# Substitutions in a nanobody against an SHS2 domain-containing protein

A single phenylalanine is the only aromatic residue at this site on an SHS2 domain-containing protein from Synergistales. It sits on a surface of β-strands and loops, among small side chains and several charged ones. All structures and effects on binding described here are computed rather than measured, and may be mistaken.

Target sequence: MAWRLLEHTADAGFEAEADTLAEVFLDAAEAFLFLAAGLTPGDFPGSGEKSELFLSSPDGEELAVSWLNELLFLAETRSVFFLPVKVTVSLSPPAIAASGRTVPLNGRVLSVKAATYGGLVLRTSPRPFLRMILDL

Starting nanobody: QVQLQESGGGLVQAGGSLRLSCAASGSTFSLLSMGWYRQAPGKQRELVAHSTTQGDTIYADSVKGRFTISRDNAKNTVYLQMNSLKPEDTAVYYCNADDVYGDDDDDDYWGQGTQVTVSS

Residues are numbered sequentially along each chain, not by an antibody scheme. In the starting model, the binder's CDR2 loop covers target Glu52, Phe54 and nearby small residues, while its acidic CDR3 loop faces target Lys50, Lys86 and Arg101. Each variant is made from, and compared with, the best design so far, called the parent sequence. Substitutions are always in the binder.

## Thr53Ser/Asp56Ala/Ile58Leu

In CDR2, Thr53 hydrogen-bonds to target Glu52 and rests against it, Asp56 touches target Phe54, and Ile58 covers a target patch of Phe54, Thr88, Ser90, Ala95, Ile96 and Ala97. With all three replaced, predicted binding is weaker, and the parent sequence stays.

Ser53 keeps the hydrogen bonds but loses the packing, Ala56 still touches Phe54, and Leu58 reaches only target Thr88, Val89 and Ser90. A looser fit is the likely cause, though the three effects cannot be separated here.

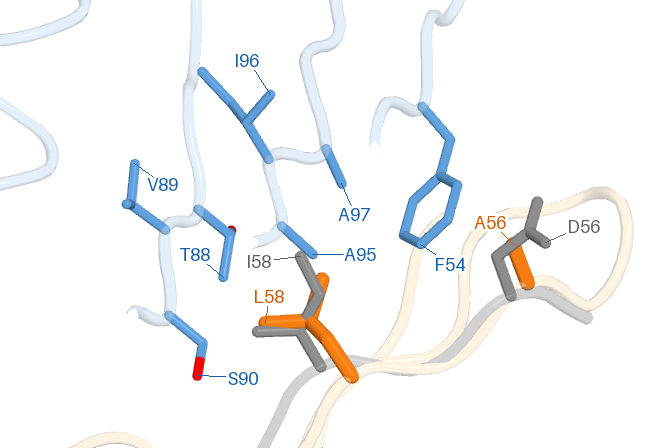
Ile58Leu and Asp56Ala are shown with old side chains in gray, new ones in orange, and target residues, including Phe54, Thr88 and Ser90, in blue. Throughout, dashed lines are the polar contacts of just the one model drawn; the text follows the consensus of the predictions, so the two can differ.

## Thr52Gly

Thr52 in CDR2 lies against target Glu52 and Phe54. Removing its side chain is predicted to destabilize the complex greatly, so threonine remains.

Gly52 makes no lasting contact. Binder Ser33 also loses its hydrogen bond to Glu52, and Ile58 loses touch with target Ser90 and Ala97, although binder His50 now reaches Ala97. Threonine probably both fills space and steadies the loop, which flexible glycine does poorly.

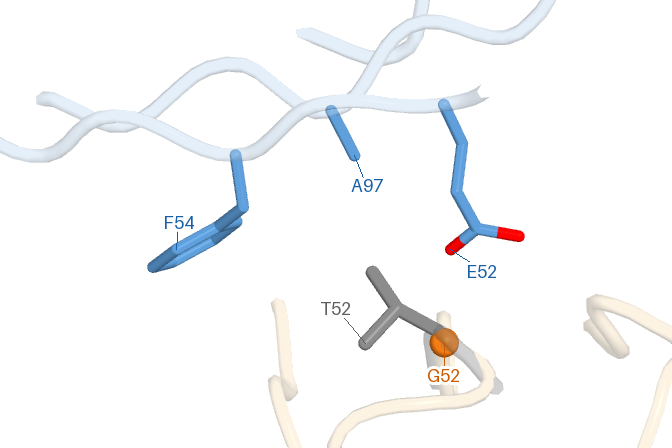
Thr52Gly is shown with target Glu52, Phe54 and Ala97.

## Asp103Thr

Asp103 in CDR3 uses its backbone to hydrogen-bond with target Lys50. The threonine variant ranks better and becomes the parent sequence.

Thr103 only brushes target Lys50 and Arg101, so the contacts do not explain the gain. One possibility is that removing a charge from a run of aspartates eases repulsion within the loop.

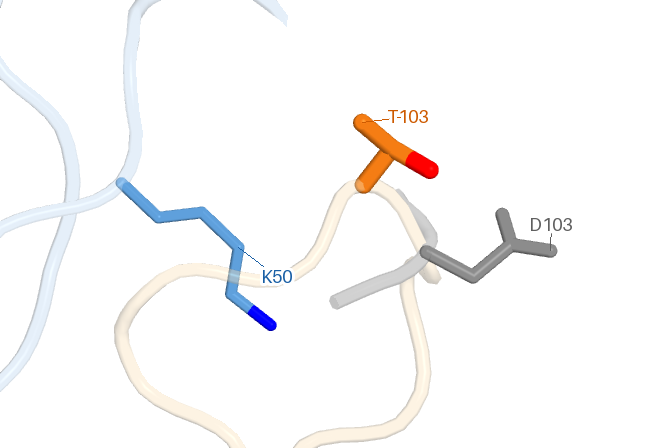
Asp103Thr is shown beside target Lys50.

## Gln54Arg

Gln54 in CDR2 makes only marginal contact with target Glu52. Predicted affinity decreases with arginine, and the substitution is dropped.

Although arginine could in principle pair with that glutamate, Arg54 finds no stable partner on the target. Binder Asp107 gains a salt bridge to target Lys50, and the contacts offer no clear reason for the decline.

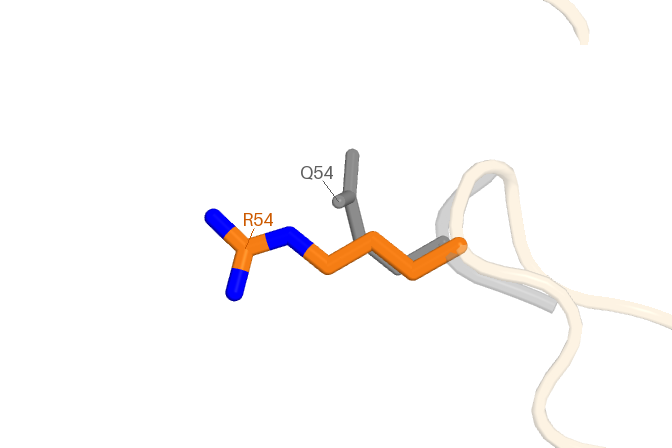
Gln54Arg is shown with no target residue close enough to draw.

## Ile58Pro/Asp99Asn/Asp108Phe

Ile58 covers the patch beside target Phe54. In CDR3, the Asp99 backbone bonds to target Lys50, and Asp108 forms a salt bridge with target Lys86. This variant ranks far worse and is discarded.

The model cannot place the binder reliably, so no new contacts can be described. Proline may distort the backbone at position 58, and phenylalanine cannot form a salt bridge, but no single substitution can be blamed.

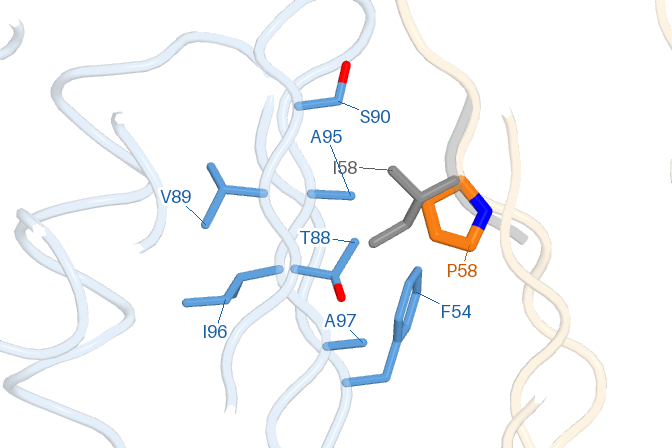
Ile58Pro is shown with the variant laid onto the earlier design's pose, near target Phe54, Thr88 and Ala97.

## Thr53His

Binder Thr53 holds target Glu52 through backbone and side-chain hydrogen bonds as well as close packing. With histidine, the modelled interaction gets weaker, so Thr53 is kept.

His53 still hydrogen-bonds to Glu52, but the backbone bond and the packing are gone. The larger ring probably cannot sit as close to the glutamate as threonine does.

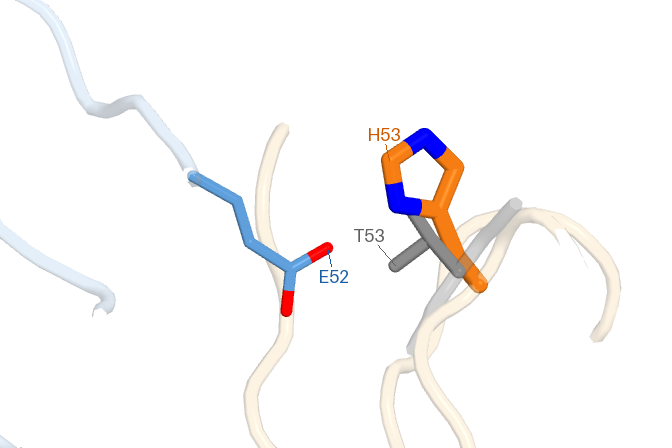
Thr53His is shown beside target Glu52.

## Gly102Ala/Asp108Phe

Gly102 in CDR3 grazes target Lys50, while Asp108 rests against target Lys86 and pairs with its charge. Predicted binding is much weaker, and neither substitution is retained.

Ala102 makes only faint contact with target Lys50 and Arg101. Phe108 lies against target Val85 and Lys86 without the salt bridge, and binder Asp98 gains one to Lys50. An aromatic ring may be a poor neighbour for the charged end of Lys86, or alanine may restrict the loop.

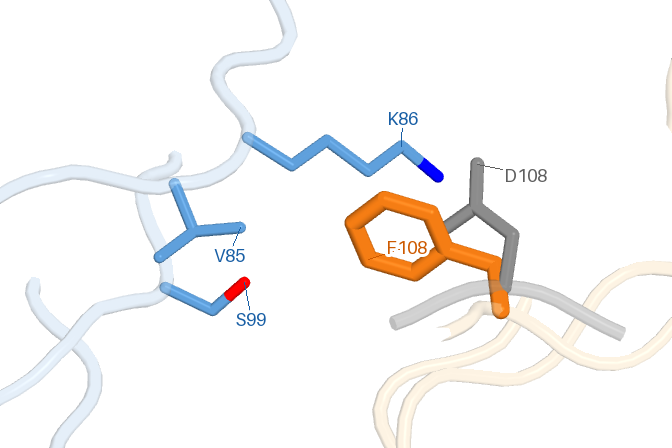
Asp108Phe is shown with target Val85, Lys86 and Ser99.

## Asp56Glu/Asp108Gln

Asp56 touches target Phe54, and Asp108 makes its salt bridge with target Lys86. Predicted affinity increases, and both substitutions join the parent sequence.

Glu56 still meets Phe54, and Gln108 stays against Lys86 without a charge. Binder Tyr37, in the framework, now hydrogen-bonds to Lys86, and both it and Asp98 press against that lysine. Binder Asp61 loses its packing with target Ser92, and Asp99 its backbone bond to Lys50. A closer polar enclosure around Lys86 may outweigh the lost salt bridge, though Glu56 could also contribute.

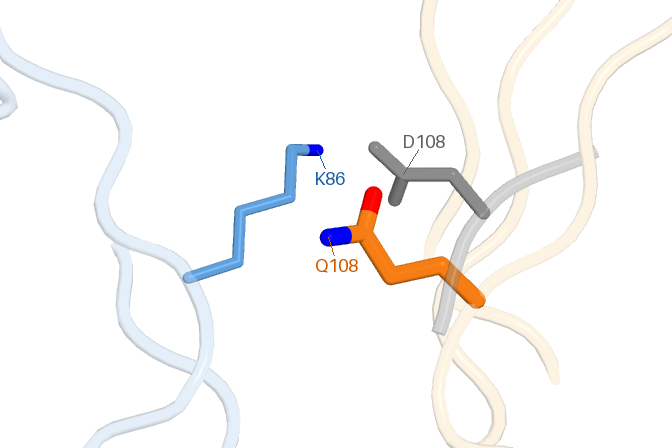
Asp108Gln is shown beside target Lys86.

## Ser33Gly/Val100Leu/Tyr101Arg

Ser33 in CDR1 hydrogen-bonds to target Glu52. In CDR3, Val100 rests on the same glutamate and Tyr101 brushes target Lys50. Together these substitutions are predicted to stabilize the complex, and all three are carried forward.

Gly33 gives up its contact, but Leu100 lies against both Lys50 and Glu52. Binder Leu100, Arg101 and Gly102 now pair backbone to backbone with target Lys50, Glu49 and Gly48, respectively, much like neighbouring β-strands. Asp98 moves its salt bridge from Lys86 to Lys50, and Gln108 gains a hydrogen bond to Lys86. The backbone pairing plausibly explains the gain, although which substitution brings it about is unknown.

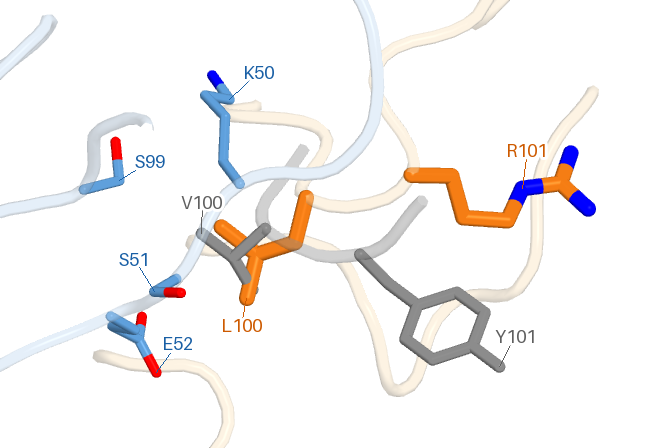
Val100Leu and Tyr101Arg are shown with target Lys50, Ser51, Glu52 and Ser99.

## Asp107Arg

In the current parent sequence, Asp107 of CDR3 forms a salt bridge with target Arg101. When its charge is reversed, the modelled interaction gets much weaker, so aspartate stays.

Arg107 only skims target Lys50. Leu100 loses its backbone bond and packing with that lysine, and Asp98 switches back to Lys86, although binder Asp105 gains a backbone bond to Lys50. A positive charge near target Lys50 and Arg101 is probably repelled, unsettling the loop.

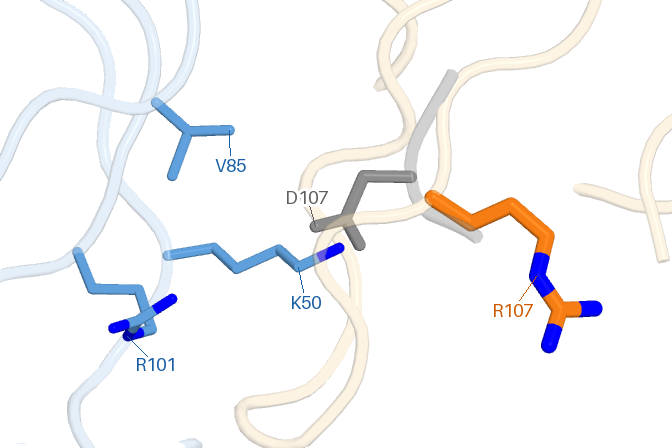
Asp107Arg is shown with target Lys50, Val85 and Arg101.

## Leu100Val/Thr103Asp/Gln108Asp

These substitutions restore three starting residues. Leu100 pairs with the target Lys50 backbone, Thr103 lightly touches target Ser47 and Gly48, and Gln108 hydrogen-bonds to target Lys86. Predicted affinity decreases sharply, and the parent sequence stands.

Asp108 regains its salt bridge, and Asp103 remains at the edge of the interface. Val100 now contacts target Glu52 and Ser99, and all three backbone pairings disappear. The restored salt bridge seems unable to make up for their loss.

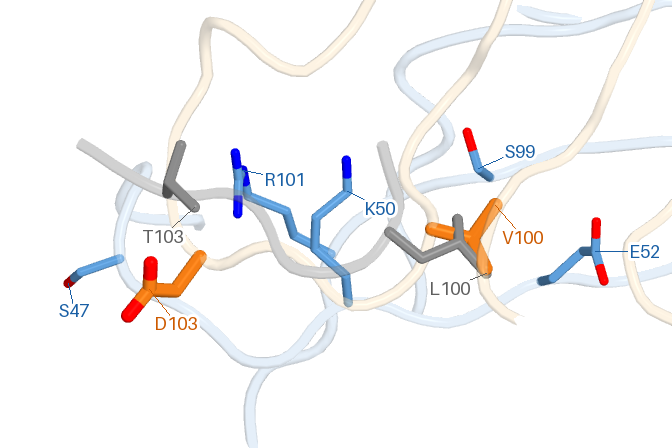
Leu100Val and Thr103Asp are shown with target Ser47, Lys50, Glu52, Ser99 and Arg101.

## Thr53Ile/Asn96His/Asp99Ser

Thr53 grips target Glu52, Asn96 in CDR3 hydrogen-bonds to target Lys86, and Asp99 scarcely reaches target Lys50. The combination ranks far worse and is set aside.

No dependable model of the complex emerges. Isoleucine lacks the hydroxyl that threonine offers Glu52, and histidine may fit poorly beside Lys86, so two polar anchors could be disturbed at once.

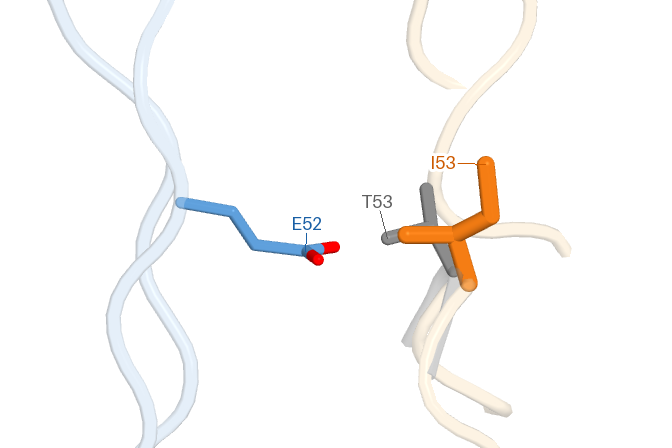
Thr53Ile is shown beside target Glu52, with the variant laid onto the earlier design's pose.

## Ile58Leu

Ile58 spans target Phe54, Thr88, Ser90, Ala95, Ile96 and Ala97, and this time it is replaced alone. With leucine, predicted binding is weaker, so isoleucine is kept.

Leu58 no longer reaches Ser90 or Ile96. Neighbouring binder Tyr59 loses its backbone bond to Ser90, and Leu100 its pairing with Lys50, despite some gains around target Lys86 and Ser92. The two side chains are isomers, which suggests that this patch favors isoleucine's β-branched shape and not simply its hydrophobicity.

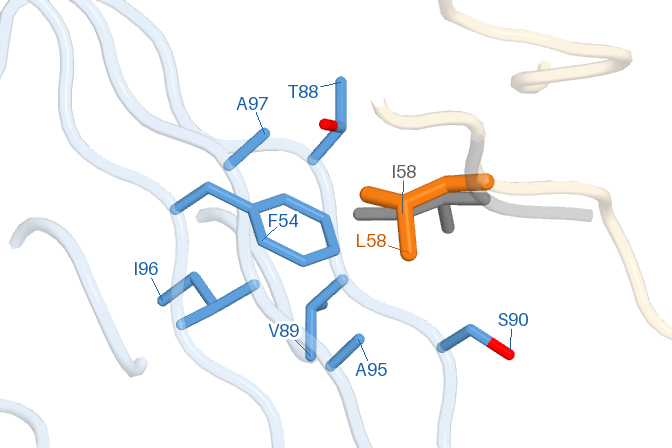
Ile58Leu is shown against the target patch that includes Phe54, Thr88, Ser90 and Ile96.

## Gly102Pro/Asp107Gln

Gly102 pairs with the backbone of target Gly48, and Asp107 with the charge of target Arg101. These substitutions are predicted to destabilize the complex and are not kept.

Pro102 only brushes target Ser47, Gly48 and Glu49, Gln107 has no lasting contact, and the backbone pairings at binder positions 100 and 101 also vanish. Proline is rigid and has no amide hydrogen to donate, which could break the pairing, but the lost salt bridge may matter too.

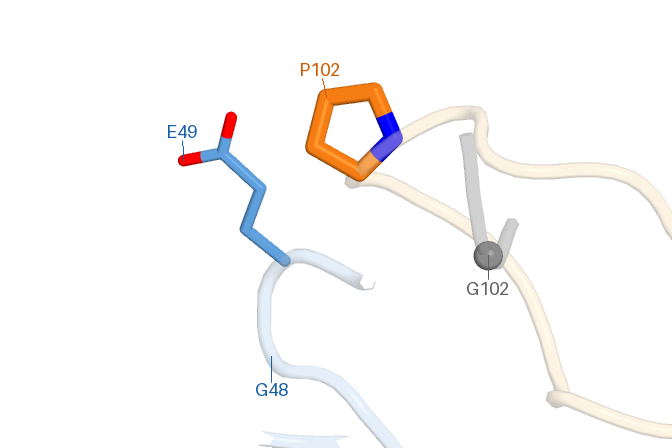
Gly102Pro is shown near target Gly48 and Glu49, with the old binder laid onto the new pose.

## Tyr59Thr/Arg101Pro

Both binder residues make backbone hydrogen bonds, Tyr59 in CDR2 to target Ser90 and Arg101 to target Glu49. The variant ranks worse, leaving the parent sequence in place.

Thr59 and Pro101 make only glancing contacts, and the pairings of Leu100 and Gly102 are lost as well. Proline again seems ill suited to this stretch, although the missing bond to Ser90 may share responsibility.

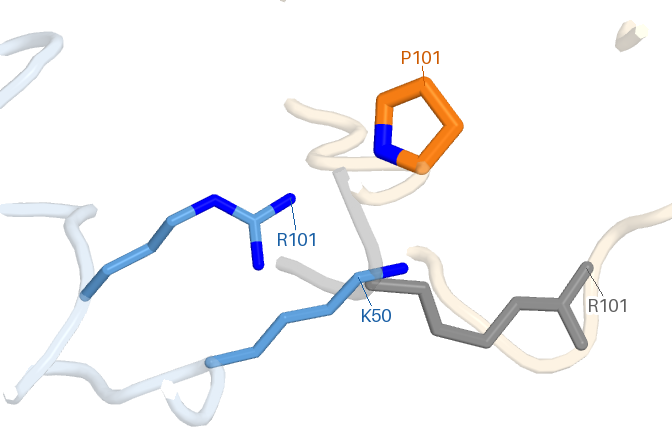
Binder Arg101Pro is shown near target Lys50 and Arg101, with the old binder laid onto the new pose.

## Thr57Ala/Tyr59Ile/Thr103Ala

Thr57 in CDR2 grazes target Phe54, Tyr59 bonds through its backbone to target Ser90, and Thr103 skims target Ser47 and Gly48. Predicted affinity is about the same, and the parent sequence is retained.

Ile59 preserves the backbone bond, which therefore does not require tyrosine, and both alanines remain peripheral. Binder Asp61 gains bonds to the backbone of target Leu91 and Ser92, and Asp105 a salt bridge to target Arg101, while binder Arg101 loses its pairing with Glu49. These changes may roughly cancel.

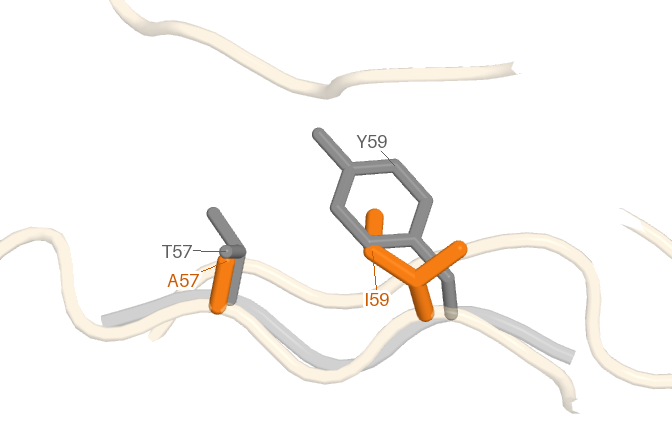
Tyr59Ile and Thr57Ala are shown with no target residue close enough to draw.

## Thr57Val/Gln108Tyr

Thr57 lies at the fringe of target Phe54, while Gln108 rests on target Lys86 and hydrogen-bonds to it. The modelled interaction gets much weaker, and both substitutions are dropped.

Val57 remains marginal. Tyr108 touches Lys86 without the hydrogen bond, and Leu100 loses its packing with Lys50. As with phenylalanine, a bulky ring at position 108 is the likelier cause, though neither ring is tested alone.

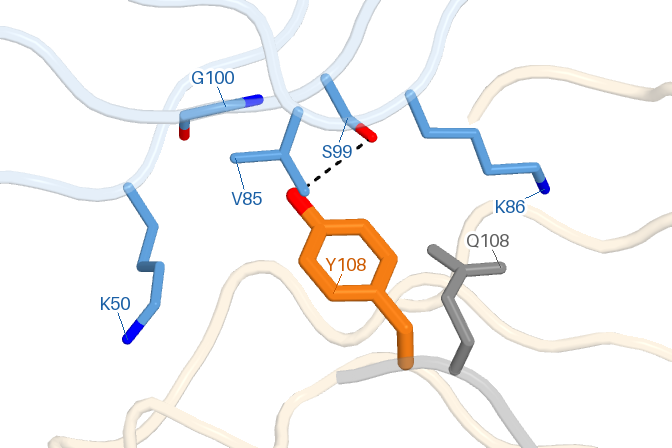
Gln108Tyr is shown with target Lys50, Val85, Lys86, Ser99 and Gly100.

## The final sequence and what the predictions favor

The best design carries Ser33Gly/Asp56Glu/Val100Leu/Tyr101Arg/Asp103Thr/Asp108Gln. It ranks far better than the starting nanobody, and its interface is predicted with confidence.

Final nanobody: QVQLQESGGGLVQAGGSLRLSCAASGSTFSLLGMGWYRQAPGKQRELVAHSTTQGETIYADSVKGRFTISRDNAKNTVYLQMNSLKPEDTAVYYCNADDLRGTDDDDQYWGQGTQVTVSS

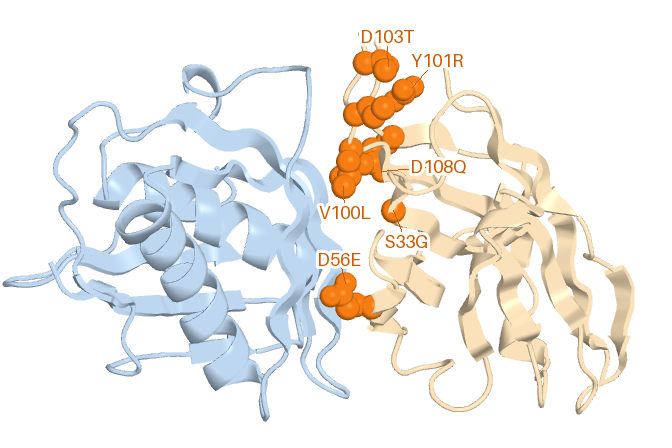
The final complex is shown with the target in pale blue, the binder in pale orange, and side chains that differ from the start as orange spheres.

In CDR2, the predictions favor compact β-branched side chains: threonines at binder positions 52 and 53 against target Glu52, and isoleucine at 58 on the patch beside target Phe54. Single substitutions support all three.

In CDR3, they favor a backbone at positions 100 to 102 that can pair with target Gly48 to Lys50, as leucine, arginine and glycine do here. Negative charge appears most useful where it has a partner, with binder Asp107 at target Arg101 and Asp98 at target Lys50, while neutral threonine ranks above aspartate at 103. Target Lys86 seems best served by a polar surround of binder Tyr37, Asn96 and Gln108.

The predictions disfavor glycine at binder position 52, histidine at 53, leucine at 58, and arginine at 54 or 107. Less certainly, because they appear only in combinations, they also argue against proline at 58, 101 or 102 and aromatic rings at 108.